The target is a DUF5751 domain-containing protein from Sulfolobaceae.

Target sequence: METDFRPIIVLFSAKNEETTELFRKVLREAKVLGGKKLIIHVIEDVNYWDFFSNSREAILDNLDLGIEIYTWKTTDTENMIKKIEEINNPKGIVTFCSDDYKYMMRKIIDNLPTSLKANIIKDYCK

Starting minibinder, 80 residues: EDYKELELDVNGTELTFYYNPDDSDTVYIKFKKGDKTLIIVIENSNIDLDIIKDFLRIYGNIFFDEDDEEEIEEFIEKID

Backbone model:
């Protein structure tokens, strides 16, 4: 009997006014997928504190997960990809973004190793 | 590279904070209580430490017991 500690990887980039609702959806989807560890890469140039202030209750309601959050500027996406590449076999990859960030998110996905691209199980950035 | 590590452990509840007071590009925050873990890594320039301190108060008061509020404030006072 196997215990699955593989992380769910989340790519997240949202306009300020969409952040709270979309991030709550991220946490709900992670629990539906049965993940025990969640690694979230937030891409945001402007105001990371609004993200954390508005997401506080959603994070607190989901602390039964191991939650790890990275915040990156849009100029740092190559370093973000390198961080994601450290994880060879995640439980799955989920993407969430505002329309403004769809092109950037597509570039990140295209630059992932093929085996990681095969792990994308929910793509809300289409 | 003068990264500082600040740690607080009260009855098995842990807070770890790594930062560089001379270079505010990266901040690492970890809370742990039993099976509950929250790790936040900020990889942005222009980090506002007053905002980070407010973050530490909010999540500290959730992970730590109400009686431990003074320990959280003492921890925060060590941050530049």
């Amino acid at each position: 009997m196997e215990t699955d500690f593989r992380p769910i990887i989340v790519l997240f980039s949202a306009k300020n006014e969409e952040t709270t609702e979309l991030f709550r959806k991220v946490l709900r989807e992670a629990k539906v997928l049965g993940g025990k560890k969640l690694i979230i890469h937030v891409i945001e140039d402007v105001n990371y504190w609004d993200f954390f202030s508005n997401s506080r209750e959603a994070i607190l309601d989901n602390l039964d997960l191991g939650i790890e959050i990275y915040t990156w500027k849009t100029t740092d996406t190559e370093n973000m990809i390198k961080k994601i590449e450290e994880i060879n076999n995640p439980k799955g990859i989920v993407t969430f973004c505002s329309d403004d960030y769809k092109y950037m998110m597509r570039k990140i996905i295209d630059n992932l190793p093929t085996s990681l691209k095969a792990n994308i199980i929910k793509d809300y950035c289409k | 590279e003068d990264y500082k590590e600040l740690e607080l452990d009260v009855n098995g509840t842990e807070l770890t904070f790594y930062y560089n007071p001379d270079d505010s590009d990266t901040v690492y925050i970890k809370f742990k209580k039993g099976d509950k873990t929250l790790i936040i890594v900020i990889e942005n320039s222009n980090i506002d430490l007053d905002i980070i301190k407010d973050f530490l108060r909010i999540y500290g008061n959730i992970f730590f017991d109400e009686d431990d509020e003074e320990e959280i404030e003492e921890f925060i006072e060590k941050i530049d």

All structures and outcomes described here are computed predictions, and none has been verified by measurement.

## Step 1: F55R/F63Y

Were the binder to take on F55R/F63Y, the predicted result would be a large loss of binding. Both positions lie in binder helix 1, where Phe55 rests against target Trp49 and Phe52, and Phe63 against target Leu63. The variant cannot be placed reliably on the target. A charge among aromatic rings is a plausible cause, though the added tyrosine hydroxyl may also contribute. The starting design remains the template.

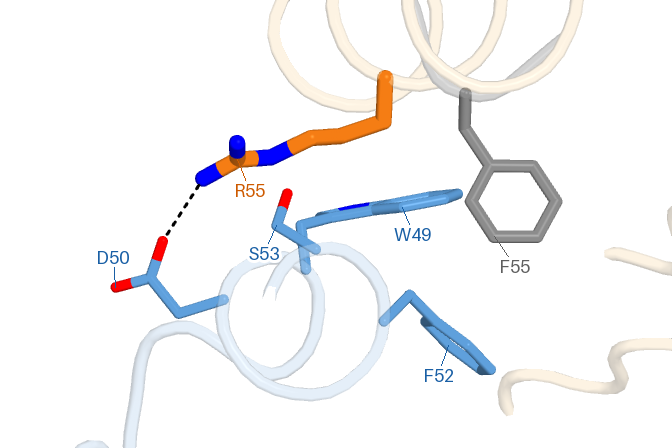
F55R beside target Trp49, Asp50, Phe52 and Ser53, with the old side chain in gray, the new one in orange and target residues in blue. Here and below, any dashes link polar atoms that lie close in one sampled model; only those that persist from model to model count as bonds in the text.

## Step 2: E43N

For E43N, the computed consequence for complex formation is a gain. On binder strand 4, Glu43 pairs its backbone with target Thr71 and lies against target Trp72. Asn43 keeps this arrangement and adds hydrogen bonding to that threonine's backbone. A short amide that can both donate and accept hydrogen bonds probably suits the strand edge. E43N enters the template.

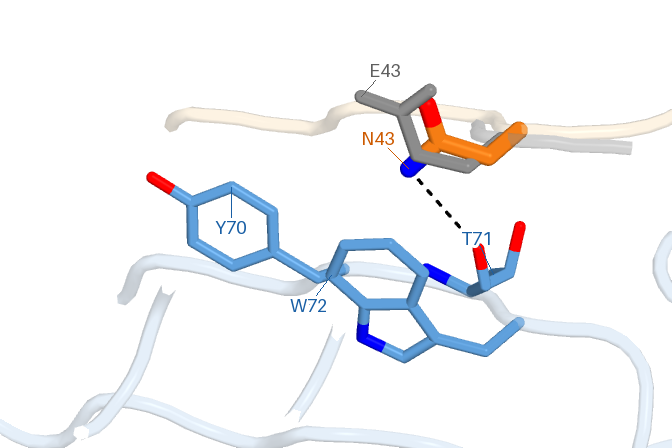
E43N with target Tyr70, Thr71 and Trp72.

## Step 3: I39T/I58L

Carrying I39T/I58L, the binder is expected to attach more firmly. On binder strand 4, Thr39 preserves the backbone pairing with target Ile67 and Ile69 and the contact with target Glu68. In the binder helix, Ile58 only grazes target Arg56, whereas Leu58 settles against it and target Trp49, and its backbone hydrogen-bonds to the arginine.

Binder Tyr59 also gains a hydrogen bond to the backbone of target Phe52 while leaving target Leu60. The helix shows more change, but neither substitution is tested alone. Both are carried forward.

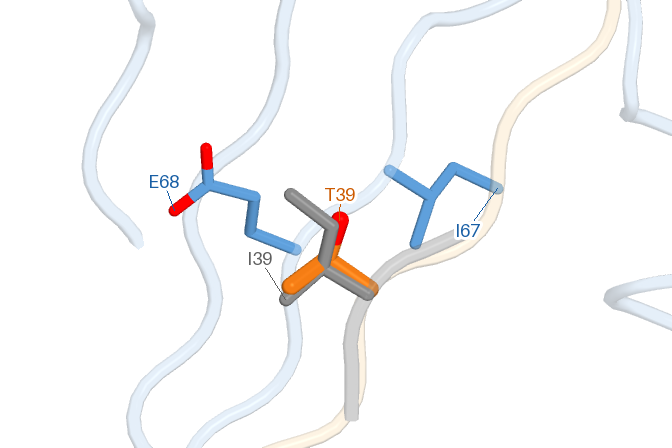
I39T next to target Ile67 and Glu68.

## Step 4: I40L

The I40L substitution reduces predicted affinity for the target. Ile40, on binder strand 4, touches target Phe52. Leu40 does too and also reaches target Ile69, but binder Ile52 loses target Tyr48. Isoleucine's beta-branched shape favors strands, which may matter more here than extra reach. The template keeps Ile40.

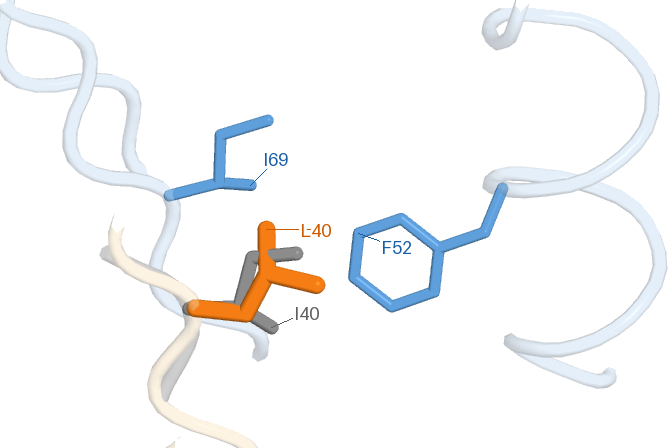
I40L with target Phe52 and Ile69.

## Step 5: N61D

If N61D goes ahead, the template is predicted to be roughly matched as a binder. In the binder helix, Asn61 hydrogen-bonds to target Arg56, and Asp61 turns this into a salt bridge. The cost of drawing charged groups out of water may cancel the added attraction. The template is unchanged.

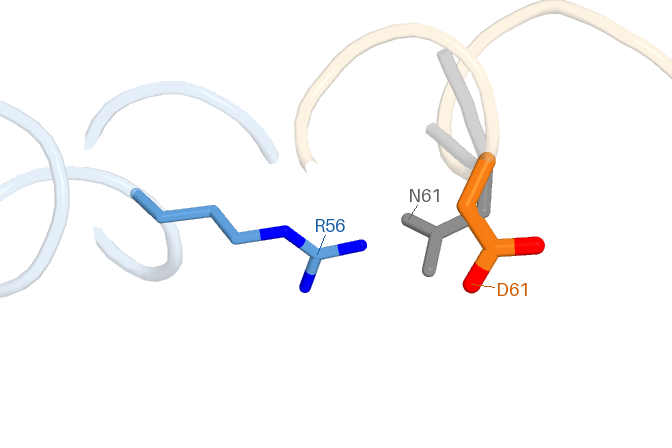
N61D beside target Arg56.

## Step 6: I51R

Were the binder to adopt I51R, modelled binding would stay about the same. Ile51, in the binder helix, lies against target Tyr48 and Trp49, while Arg51 holds only the tryptophan. Arginine can lie along an aromatic ring, which may offset the lost contact. The substitution is not taken up at this step.

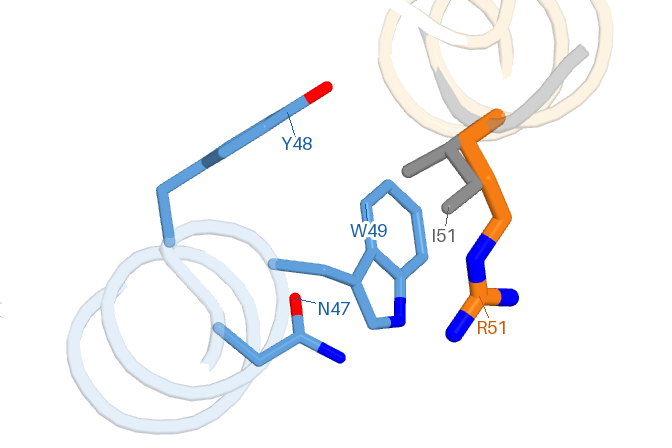
I51R near target Asn47, Tyr48 and Trp49.

## Step 7: N44Q

For N44Q, the predicted effect on complex formation is a loss. Binder Asn44 sits in the loop after strand 4, touching target Tyr48 and Lys73. Gln44 offers the same amide on a longer side chain and meets the same partners, so the contacts do not explain the result. The template retains Asn44.

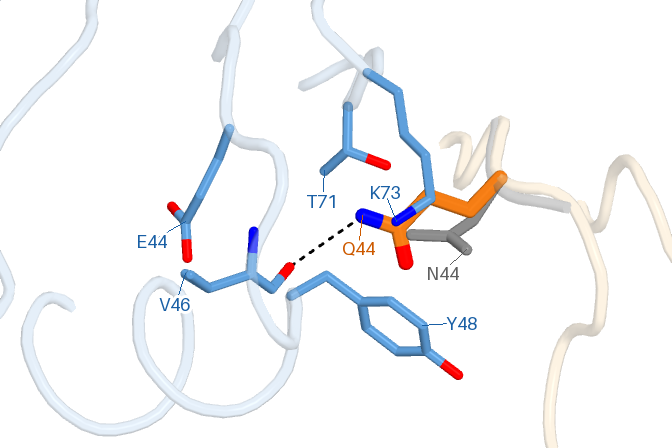
N44Q among target Glu44, Val46, Tyr48, Thr71 and Lys73.

## Step 8: T37N/I42L

With T37N/I42L, the binder is expected to hold the target less firmly. Both sit on binder strand 4. Position 37 only brushes the target around Leu63 and Ile67, before and after. Binder Leu42 adds target Trp49 to the Tyr48 and Phe52 contacts made by isoleucine, but binder Asn44 and Ile52 both lose target Tyr48. Each substitution removes a beta-branched strand residue, and either could be responsible. Neither is kept.

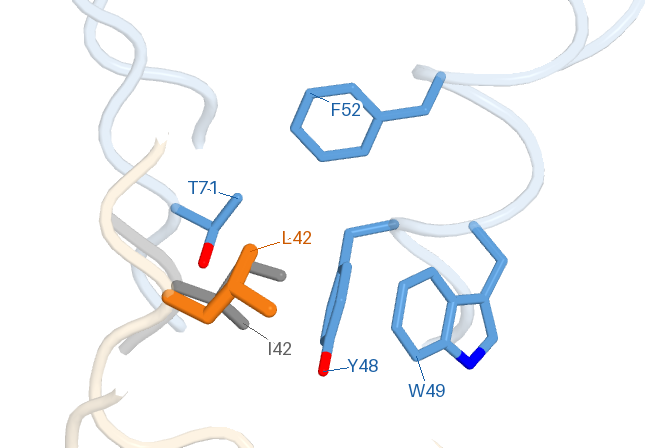
I42L with target Tyr48, Trp49, Phe52 and Thr71.

## Step 9: I51E

The I51E substitution is roughly neutral for predicted affinity. Binder Glu51 stays against target Trp49 and hydrogen-bonds to it, but gives up isoleucine's contact with target Tyr48. Binder Ile52 and Leu58 also lose target Tyr48 and Trp49, respectively. The new bond may just balance the reduced packing, and the template stays as it is.

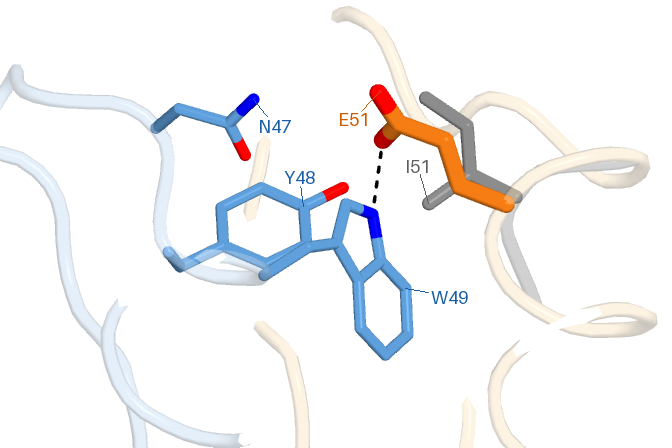
I51E beside target Asn47, Tyr48 and Trp49.

## Step 10: D2K/F55Q

If D2K/F55Q goes ahead, the template is predicted to remain the better binder. Binder loop position 2 makes no lasting contact with the target in either form. In the helix, Gln55 keeps target Trp49 but loses the contact that phenylalanine makes with target Phe52, and binder Asn44 and Ile52 come away from target Tyr48. A polar amide probably suits this aromatic patch poorly, although an effect of D2K cannot be excluded. Both are dropped.

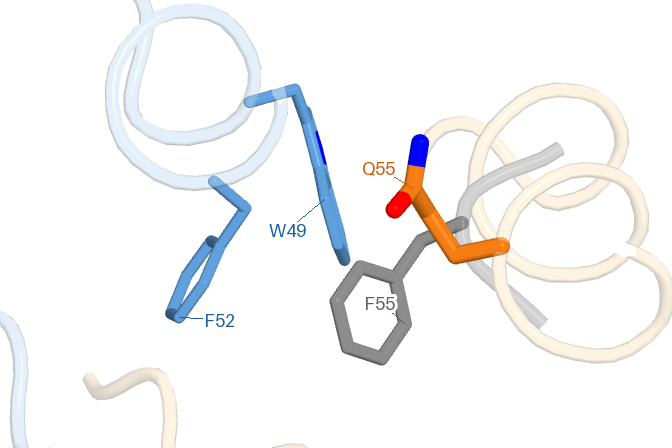
F55Q with target Trp49 and Phe52.

## Step 11: I51W

Were the binder to take on I51W, the computed result would be weaker binding. Binder Trp51 covers target Tyr48 and Trp49, as isoleucine does, and extends to target Phe52. However, binder Asn44 and Ile52 both lose target Tyr48, suggesting that the broad, rigid ring makes room at its neighbors' expense. The template is unchanged.

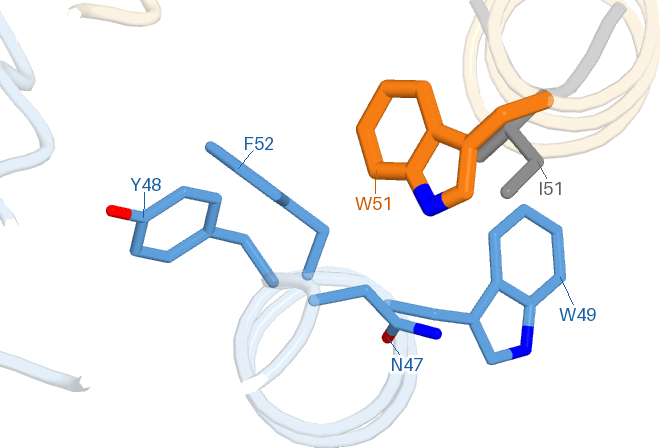
I51W among target Asn47, Tyr48, Trp49 and Phe52.

## Step 12: I42E

For I42E, the modelled consequence for complex formation is a loss. Binder Ile42 reaches from strand 4 to target Tyr48 and Phe52. Glu42 keeps the tyrosine but trades the phenylalanine for contact and a hydrogen bond with target Thr71. Binder Tyr59 also stops packing against target Phe52. The bond probably cannot repay the cost of a charge in this hydrophobic area. The template keeps Ile42.

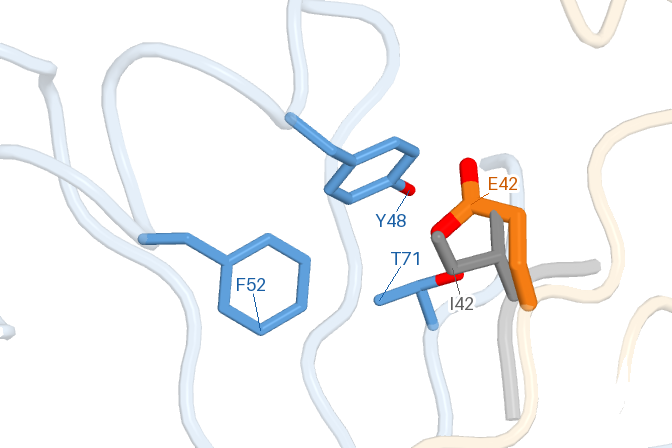
I42E with target Tyr48, Phe52 and Thr71.

## Step 13: L38V/I40A

Carrying L38V/I40A, the binder is predicted to attach far less firmly. Both side chains on binder strand 4 shrink. Leu38 spans target Ile59 and Ile67, whereas Val38 reaches only the former, and Ala40 still meets target Phe52, but with just a methyl group. Binder Leu58 also loses target Trp49 and its hydrogen bond to target Arg56. An underfilled hydrophobic interface is the likely cause, with each substitution's share unknown. Neither is retained.

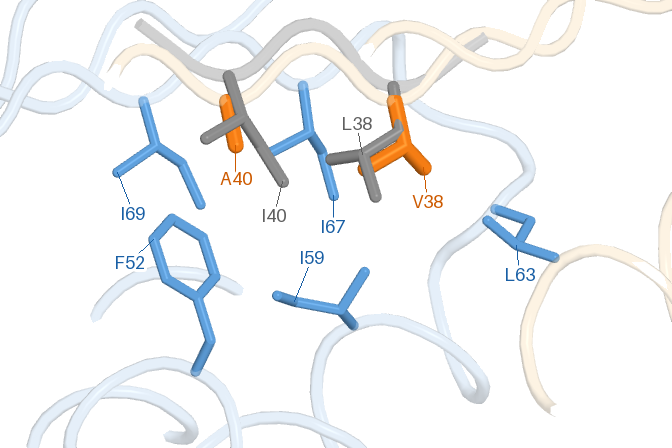
L38V/I40A with target Phe52, Ile59, Leu63, Ile67 and Ile69.

## Step 14: N43L/N61T

The N43L/N61T pair lowers computed affinity. Binder Leu43 preserves strand pairing with target Thr71 and contact with target Trp72, but its side chain cannot make asparagine's hydrogen bond to the threonine backbone. Next door, binder Asn44 shifts from target Tyr48 and Lys73 to Asp76. Binder Thr61 still hydrogen-bonds to target Arg56, so the contacts point toward position 43 without isolating it. The template keeps both asparagines.

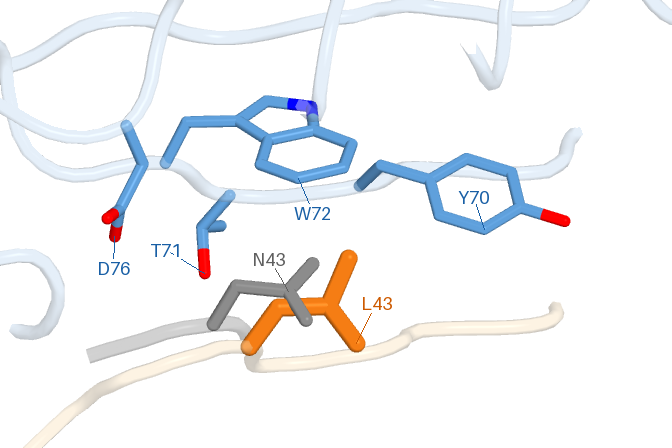
N43L near target Tyr70, Thr71, Trp72 and Asp76.

## Step 15: D48E/F55I

If D48E/F55I goes ahead, the template is expected to be outperformed. Binder loop residue Asp48 skims target Tyr48, while Glu48 has no consistent partner. In the binder helix, Ile55 keeps phenylalanine's contact with target Phe52 but not with Trp49.

Around them, binder Asn44 hydrogen-bonds to target Tyr48, binder Ile47 replaces Ile52 against that ring, and binder Leu58 reaches target Phe52, while binder Ile51 loosens from target Trp49. A smaller hydrophobic residue at 55 may let the helix reseat, but D48E could contribute too. Both enter the template.

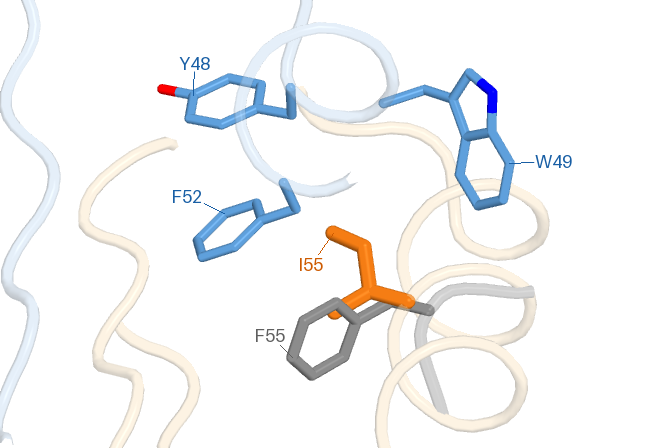
F55I with target Tyr48, Trp49 and Phe52.

## Step 16: I51R

Were this template to take on I51R, predicted binding would improve. Binder Ile51 now makes only glancing contact with target Tyr48 and Trp49, whereas Arg51 lies against the tryptophan. Binder Ile55 gains both rings, and binder Tyr59 hydrogen-bonds to the backbone of target Arg56, although binder Asn44 loses its bond to target Tyr48.

The same substitution is neutral in step 6, where isoleucine is already well packed. After D48E/F55I, arginine's reach apparently restores a contact with little to give up. I51R joins the template.

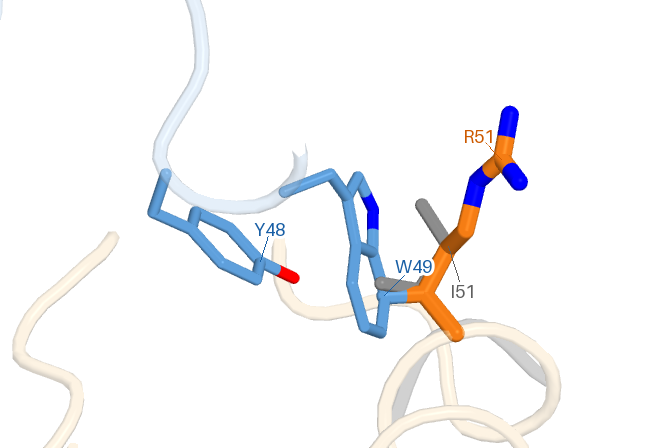
I51R beside target Tyr48 and Trp49.

## Step 17: I55Q

For I55Q, the predicted consequence for complex formation is a large loss. Binder Ile55 touches target Tyr48, Trp49 and Phe52, while Gln55 retains only the tryptophan. Binder Tyr59 loses its packing and hydrogen bond with target Phe52, and binder Leu58 its bond to target Arg56. Made alone, this substitution supports the inference from steps 1 and 10 that position 55 needs a hydrophobic side chain. The template keeps Ile55.

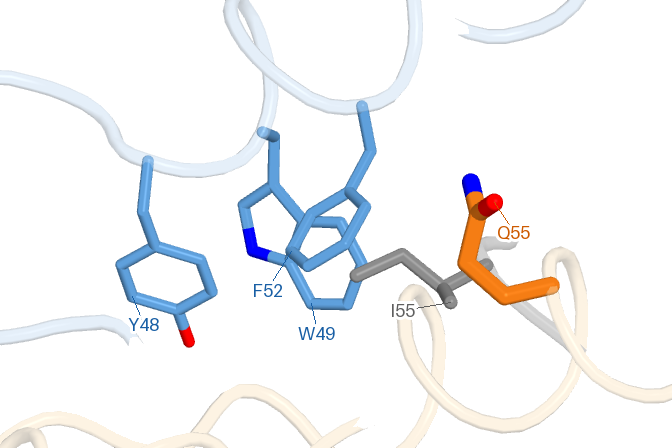
I55Q with target Tyr48, Trp49 and Phe52.

## Step 18: N44A/I55Q

Bearing N44A/I55Q, the binder is expected to attach less firmly. Binder Gln55 again holds only target Trp49, with the same losses at binder Leu58 and Tyr59. In the binder loop, Ala44 keeps target Tyr48 but releases target Lys73. The setback is milder than with I55Q alone, so alanine may soften it, though the contacts do not show how. Neither substitution is kept.

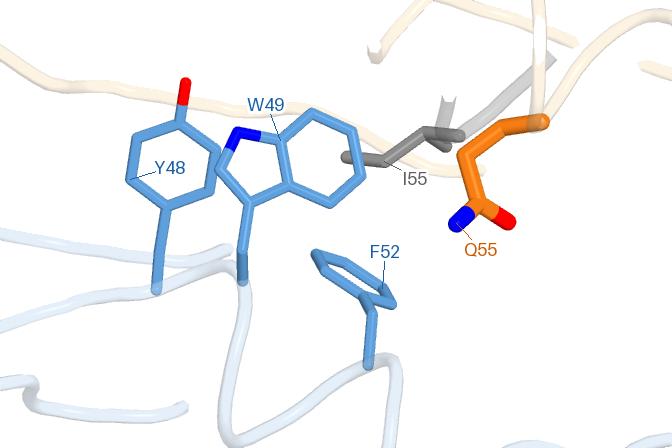
I55Q in the N44A/I55Q variant, beside target Tyr48, Trp49 and Phe52.

## Step 19: T37I

The T37I substitution leaves predicted affinity about the same. On binder strand 4, Thr37 and Ile37 each pair with target Ile67 through the backbone. Both are beta-branched and probably support the strand similarly. The template retains Thr37.

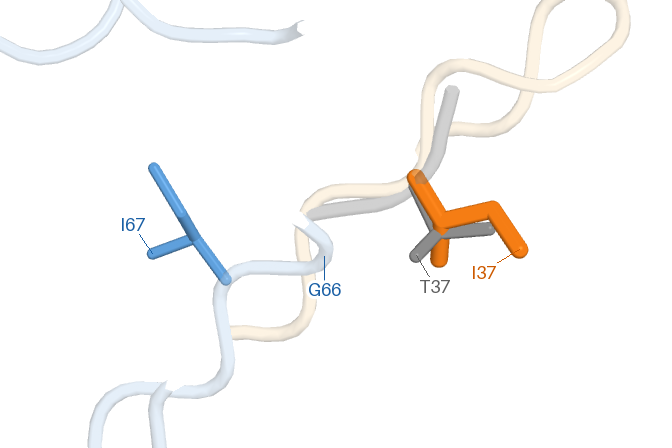
T37I next to target Gly66 and Ile67.

## The resulting design

The best design is the template from step 16. It carries I39T/E43N/D48E/I51R/F55I/I58L and is predicted to bind far better than the starting design, with a confidently modelled interface.

Final sequence: EDYKELELDVNGTELTFYYNPDDSDTVYIKFKKGDKTLTIVINNSNIELDRIKDILRLYGNIFFDEDDEEEIEEFIEKID

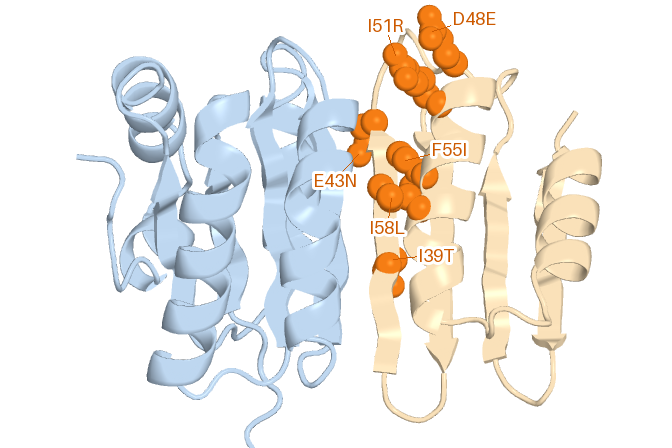
The whole final complex, with the target in pale blue, the binder in pale orange and side chains that differ from the start as orange spheres.

## What the target wants

The predictions favor a binder strand whose positions 37, 39, 41 and 43 pair through the backbone with target Ile67, Ile69 and Thr71. At binder position 43 they favor asparagine, whose side chain also bonds to the target backbone. The intervening binder residues need hydrophobic bulk of a suitable shape: Leu38 against target Ile59 and Ile67, Ile40 against target Phe52, and Ile42 against target Tyr48 and Phe52.

On the binder helix, they favor a hydrophobic residue at 55 facing target Tyr48, Trp49 and Phe52, with isoleucine in the best design. Binder Arg51 helps against target Trp49 once D48E/F55I is present. Binder Leu58, Tyr59 and Ile62 gather around target Arg56, joined by either asparagine or aspartate at 61, while binder Phe63 covers target Leu63.

The predictions argue against polar or charged residues at binder position 55, glutamate at 42, shrinking 38 and 40 together, leucine at 40, glutamine at 44 and tryptophan at 51. They favor added contacts mainly when the surrounding interface holds together, since several variants that reach a new target residue while loosening the packing around target Tyr48 are modelled to bind less well.